User: The target is the chi subunit of DNA polymerase III from Burkholderiaceae.

Target sequence: MTRIDFHTHVGIDAQRLNYACRLARKVYAAGETLCVIADDDLLRAFDAQLWTFSALDFIPHCRAEDAHATATPIILGAHGVDASAQQILLNLGTEIPPDFVRFTRLLEVVGAEEAQLHAARARYRFYRDRGYPIHMYQYSA

Starting binder sequence: MKKLKKLSYDKDFDVLFLRFEDGKMVQYEIEDGKVSPQYRSYSEDDDDDDEEDENYVPPSTEEVKALLRENGADDILALIK

All structures and binding outcomes here are computed predictions, not laboratory measurements.

The first candidate is D12H. Binder loop residue D12 hydrogen-bonds to target H9 and forms a salt bridge with R121, but sits near the like-charged E114. Is predicted binding better, worse or the same?

Model: About the same, so the starting design remains the parent sequence. H12 hydrogen-bonds to target E114 and touches L117, while binder D14 pairs with target R121 and R125. These gains may offset the lost aspartate contacts.

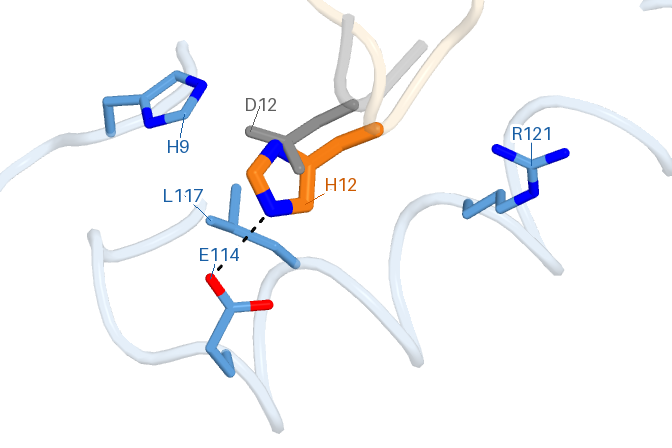
D12H, with the old side chain in gray, the new one in orange, and target H9, E114, L117 and R121 in blue. Only one of the repeated predictions is pictured each time, with dashes for its possible hydrogen bonds; a bond that most other predictions lack is treated as absent in the text.

User: Binder loop residue D48 only grazes target K26. Is the binder predicted to bind better with D48Y?

Model: Yes, better, and D48Y joins the parent sequence. Y48 lies against target L23, K26, V27, I88 and R105 and hydrogen-bonds to E32. In this background, the ring plausibly helps by covering a largely nonpolar patch while its hydroxyl finds a polar partner.

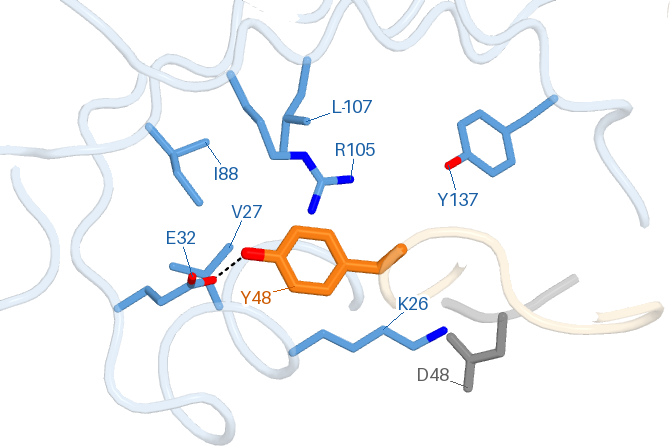
D48Y, with the old binder laid onto the new pose, near target K26, V27, E32, I88 and R105.

User: Claim: D12Q, replacing the aspartate that contacts target H9 and R121, improves predicted binding. Agree or disagree?

Model: Disagree; it is predicted to bind worse. Q12 touches only target L117. Like histidine, it gives up the salt bridge, but it brings no compensating polar contacts, which may explain the difference.

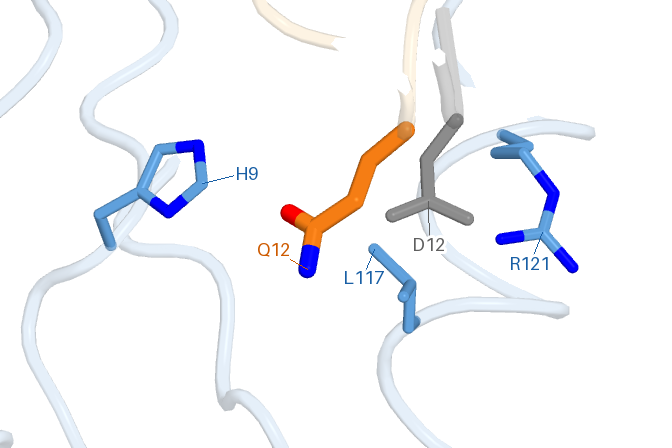
D12Q beside target H9, L117 and R121.

User: D10, on the binder's first strand, hydrogen-bonds to target T8 and H9. Can D10L be regarded as beneficial?

Model: No, it is predicted to be detrimental. L10 rests against target M136 and Q138 instead. Its side chain cannot form hydrogen bonds, and the new packing apparently makes a poor replacement.

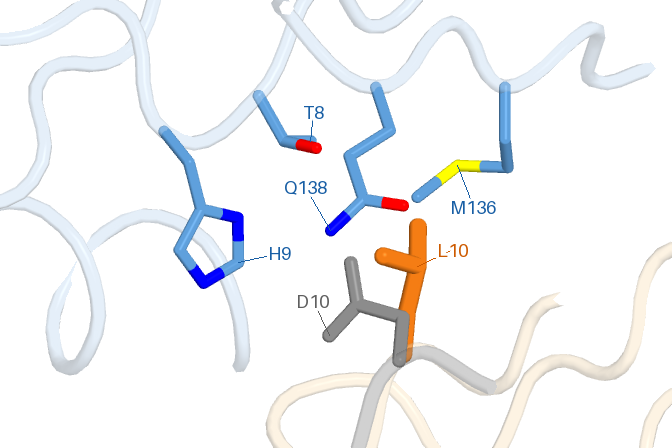
D10L among target T8, H9, M136 and Q138.

User: E29, on the binder's third strand, forms a salt bridge with target R128. Is E29Y better, worse or the same as the parent sequence?

Model: Better in the prediction, so it is carried forward with D48Y. Y29 lies against target R128, and binder Q27 and Q38 gain contacts with target H135 and Y124, respectively. An aromatic ring can pair well with arginine's flat, charged group, which may outweigh the lost salt bridge.

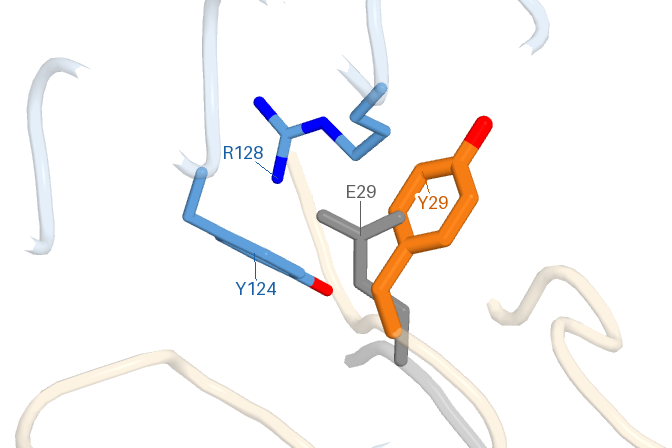
E29Y beside target Y124 and R128.

User: Binder loop residue D22 has no lasting contact with the target. Does D22N improve binding?

Model: No, predicted binding is about the same, and D22 stays. N22 makes no lasting contact either, so the charge here probably matters little.

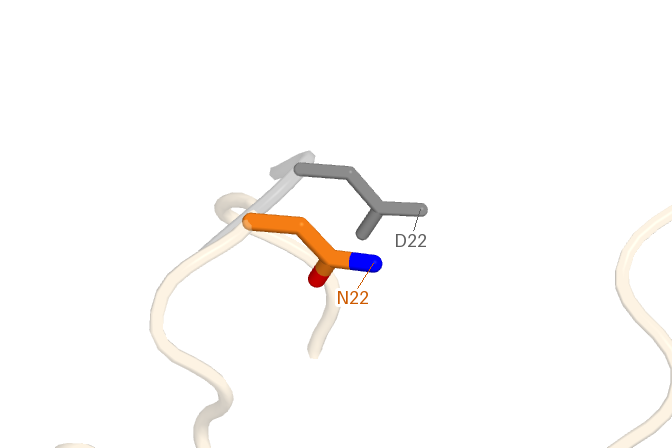
D22N, with no target residue close enough to be drawn.

User: Binder D10 hydrogen-bonds to target H9, while F17, on the binder's second strand, leans on target M136 and Q138. Claim: D10S with F17L makes a better binder. Agree or disagree?

Model: Disagree; predicted binding is far worse. S10 only brushes target H9 and Q138, L17 scarcely reaches M136, and binder E31 loses its salt bridge to target R128. Two smaller side chains may loosen this face, though this candidate cannot separate their effects.

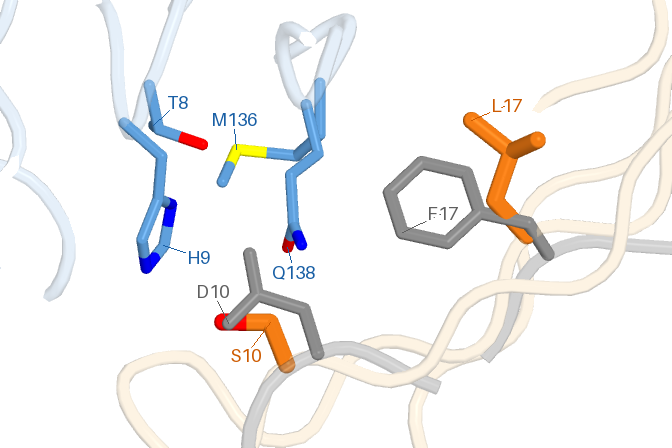
D10S and F17L near target T8, H9, M136 and Q138.

User: Binder loop residue D46 skims target Y137, and Y48 covers the patch around target V27 and I88. Is D46F with Y48L beneficial?

Model: No, it is predicted to be severely detrimental. No reliable bound arrangement emerges, so there are no contacts to explain the loss or assign it to either substitution.

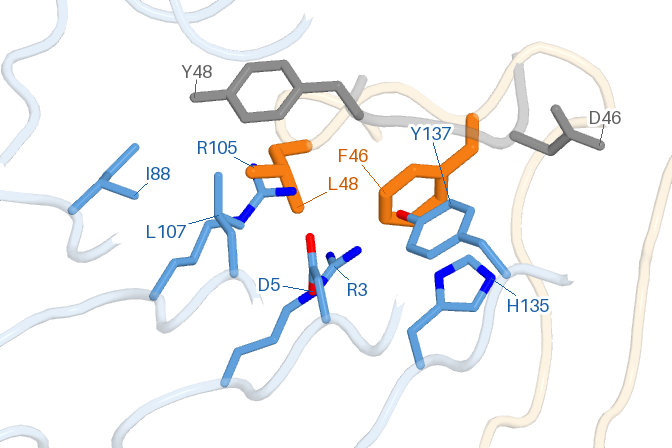
Y48L and D46F laid onto the earlier design's pose, near target I88, R105, L107 and Y137.

User: Binder D10 bonds to target H9, and Q38, on the binder's fourth strand, contacts target Y124 and I134. How does D10L with Q38R compare with the parent sequence?

Model: It is predicted to be far worse. R38 keeps the glutamine's partners, but L10 touches only target Q138, and binder D12 loses its hold on target H9 and R121. D10L is unfavorable alone and probably contributes; the share due to Q38R is unknown.

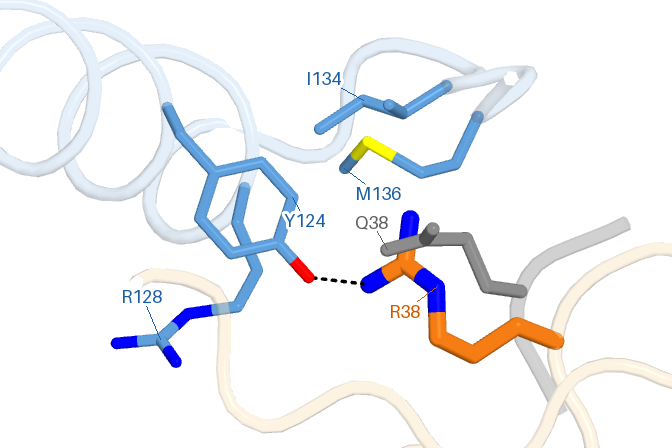
Q38R beside target Y124, R128, I134 and M136.

User: Binder loop residue F13 nestles among target T8, L117, A120, R121, Y124 and M136, and binder Q38 hydrogen-bonds to that same Y124. Does F13S with Q38V bind better?

Model: No, far worse by prediction, with no dependable placement on the target. Serine probably leaves the pocket unfilled and valine cannot keep the side-chain hydrogen bond, but neither effect is isolated.

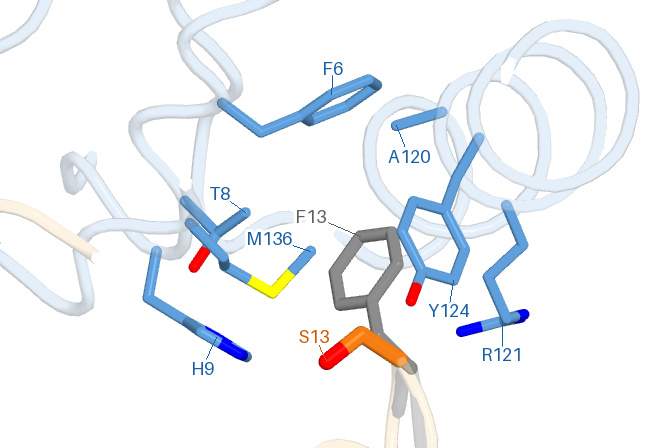
F13S laid onto the earlier design's pose, near target T8, A120, R121, Y124 and M136.

User: Binder D12 pairs with target R121, and binder D46 lightly touches target Y137. Claim: D12E with D46W binds better. Agree or disagree?

Model: Disagree; it is expected to bind far worse. E12 touches target L117 but lacks the R121 salt bridge despite keeping the charge. W46 lies along target Y19, R22, L23 and K26, while binder D47 loses its contacts with target K26 and Y137. Either larger side chain could be disturbing its loop.

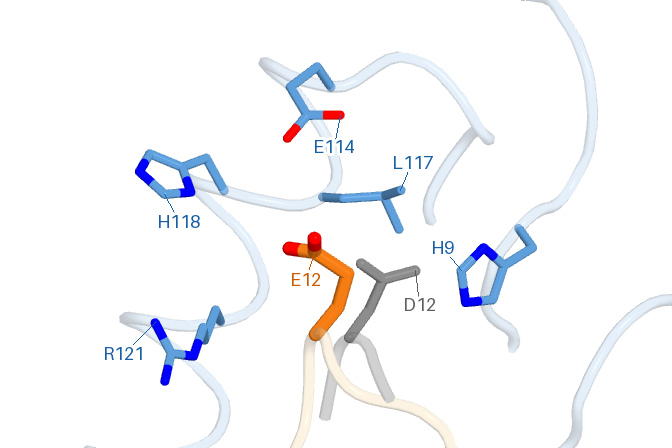
D12E near target H9, E114, L117, H118 and R121.

User: Can F13D alone, replacing the ring in the pocket by target A120 and Y124, be considered beneficial?

Model: No, it is predicted to be highly detrimental, and the binder finds no convincing pose. Aspartate likely sacrifices the packing and puts a charge against nonpolar surface.

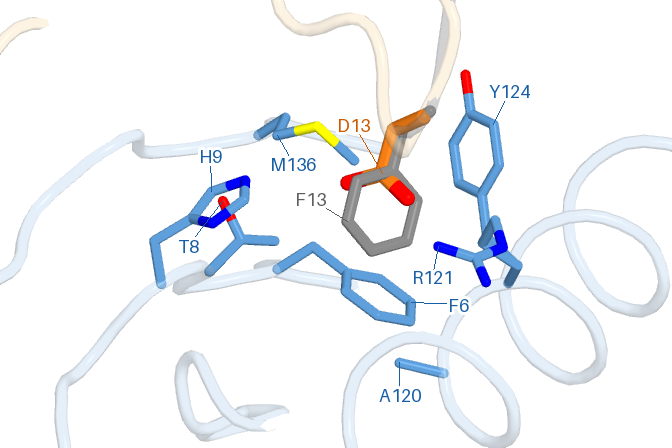
F13D laid onto the earlier design's pose, near target F6, A120, R121, Y124 and M136.

User: F13I puts a branched hydrophobic side chain in place of that same ring. Better, worse or the same?

Model: Far worse in the prediction, again without a trustworthy pose. Hydrophobicity alone seems insufficient for this pocket.

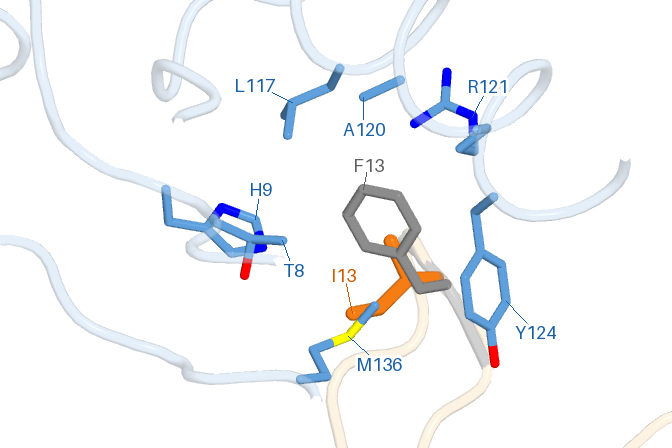
F13I laid onto the earlier design's pose, near target L117, A120, R121, Y124 and M136.

User: Binder F17 rests on target M136 and Q138. Does F17L alone improve binding?

Model: No, modelled binding is about the same, so F17 stays. L17 makes no persistent contact, suggesting that the ring is dispensable. The earlier loss with D10S and F17L therefore points to D10S or to the combination.

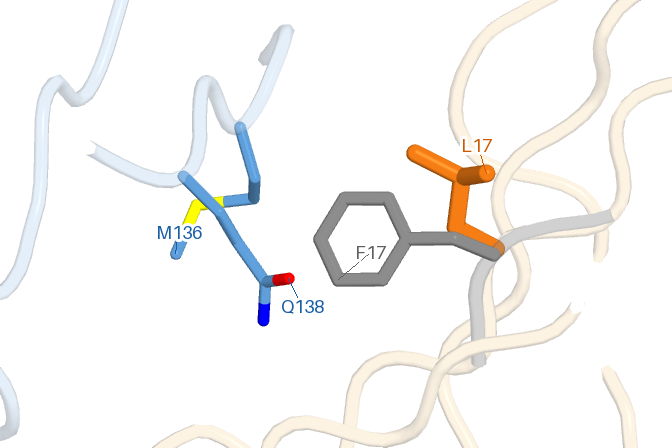
F17L beside target M136 and Q138.

User: Claim: F13L, putting leucine where the ring meets target L117, Y124 and M136, gives a better binder. Agree or disagree?

Model: Disagree; predicted binding is far worse, with no well-defined complex. Since neither leucine nor isoleucine can stand in, the pocket probably needs phenylalanine's size and flat aromatic shape.

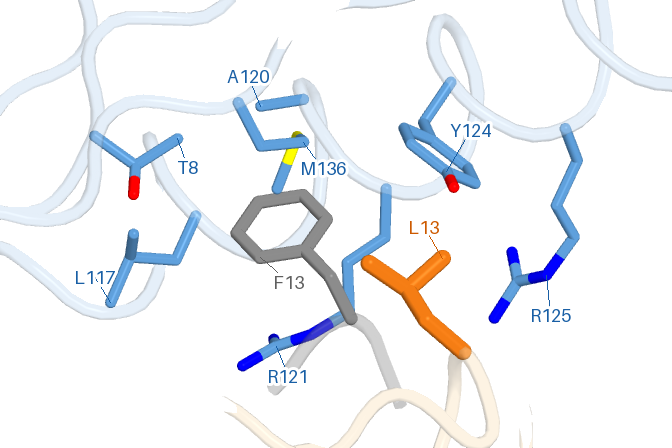
F13L among target T8, L117, A120, R121, Y124 and M136.

User: On the binder's fourth strand, P37 has no stable target contact, while Y39 touches target R3 and H135 and hydrogen-bonds to R3. Is P37V with Y39W beneficial?

Model: Yes, it is predicted to be beneficial, and both enter the parent sequence. W39 spans target R3, I134 and H135 and hydrogen-bonds to H135, while V37 stays out of contact. The larger ring may pack more fully, and valine may suit a strand better than proline, so either could contribute.

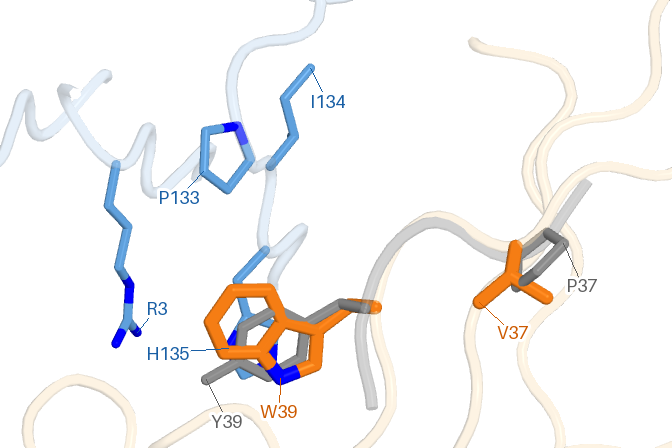
Y39W and P37V with target R3, P133, I134 and H135.

User: S8, on the binder's first strand, hydrogen-bonds to target Q138, and binder Y29 lies against target R128. Is S8H with Y29E better, worse or the same?

Model: Worse, as predicted binding goes. H8 keeps the bond to Q138 and E29 restores the salt bridge to R128, but binder F13, Q38 and W39 each lose some packing. This fits the earlier preference for Y29, although S8H may also matter.

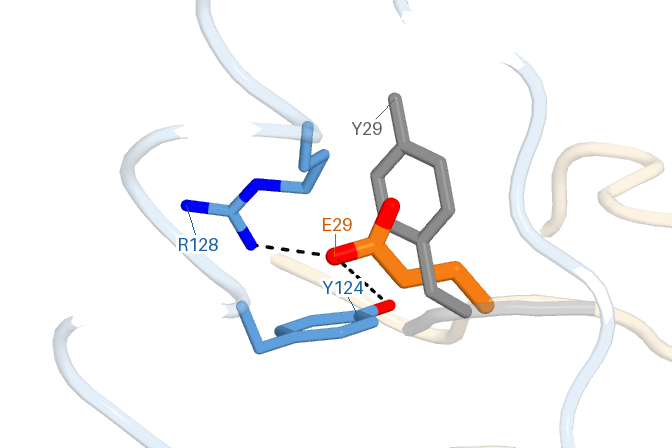
Y29E beside target Y124 and R128.

User: Binder Y48 covers target K26, V27, I88 and R105 and hydrogen-bonds to E32. Does reverting it with Y48D improve binding?

Model: No, predicted binding is about the same, and Y48 stays. D48 makes no lasting contact, and binder D46 and D47 lose their salt bridges to target K26. The contacts do not explain why this costs so little; perhaps the substitutions adopted since D48Y make this patch less important.

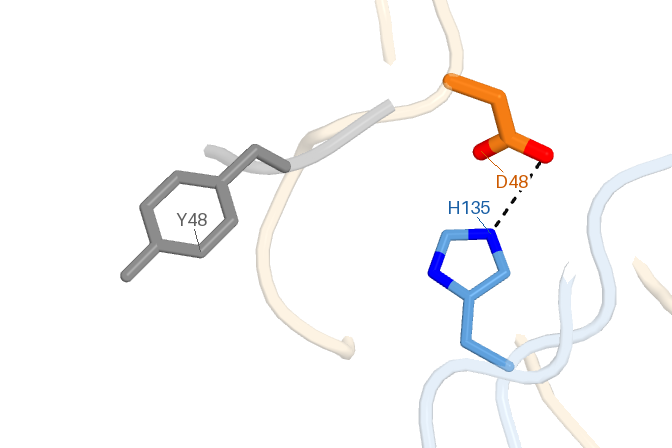
Y48D, with the old binder laid onto the new pose, near target H135.

User: Binder W39 lies across target R3, I134 and H135. Claim: W39R binds better than the parent sequence. Agree or disagree?

Model: Disagree; it is predicted to bind worse, so W39 stays. R39 holds only target H135, with which binder M25 and Q27 lose contacts. Arginine probably covers this surface less well, and its charge may be unwelcome near target R3.

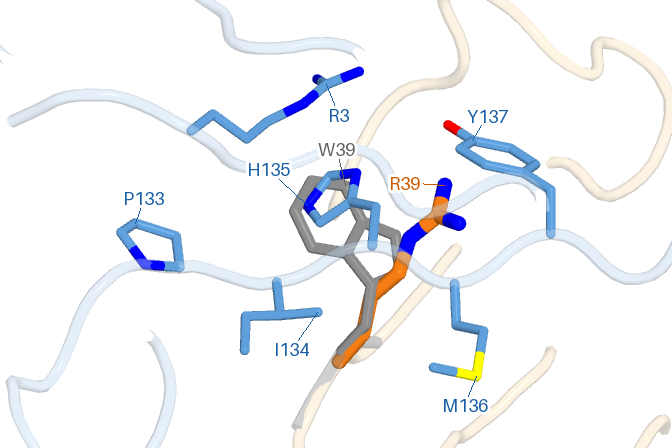
W39R near target R3, P133, I134 and H135.

User: Which design comes out best, and what does this target want from a binder?

Model: The best carries E29Y, P37V, Y39W and D48Y. It is predicted to bind far better than the start, with a confidently modelled interface.

Final sequence: MKKLKKLSYDKDFDVLFLRFEDGKMVQYYIEDGKVSVQWRSYSEDDDYDDEEDENYVPPSTEEVKALLRENGADDILALIK

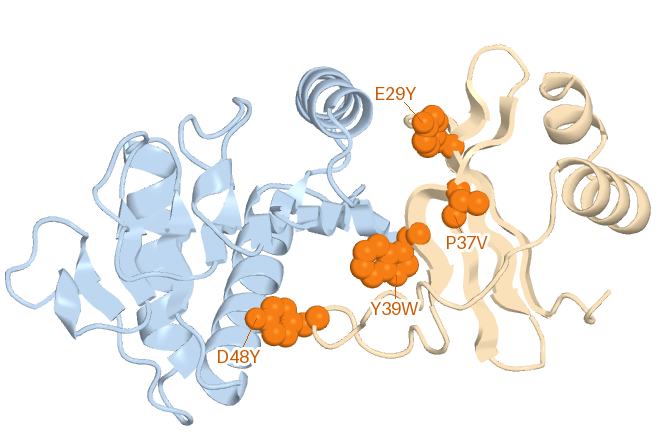
The final complex, with the target in pale blue, the binder in pale orange and side chains that differ from the start as orange spheres.

Above all, the predictions favor phenylalanine at binder position 13, in the pocket formed by target F6, T8, L117, A120, R121, Y124 and M136. Nearby, they favor keeping aspartate at binder positions 10 and 12, by target H9 and R121, though histidine is tolerated at 12.

They also favor aromatic side chains elsewhere: tyrosine at 29 against target R128, and tryptophan at 39, introduced together with valine at 37, across target R3, I134 and H135. Tyrosine at 48, by target V27 and I88, helps initially but appears dispensable in the final design. Binder positions 17 and 22 tolerate the conservative substitutions tried.

The predictions argue against aliphatic or charged replacements for binder F13, and against leucine at 10, glutamine at 12 and arginine at 39. Bulky aromatics at 46 also warrant caution, although they appear only alongside other substitutions.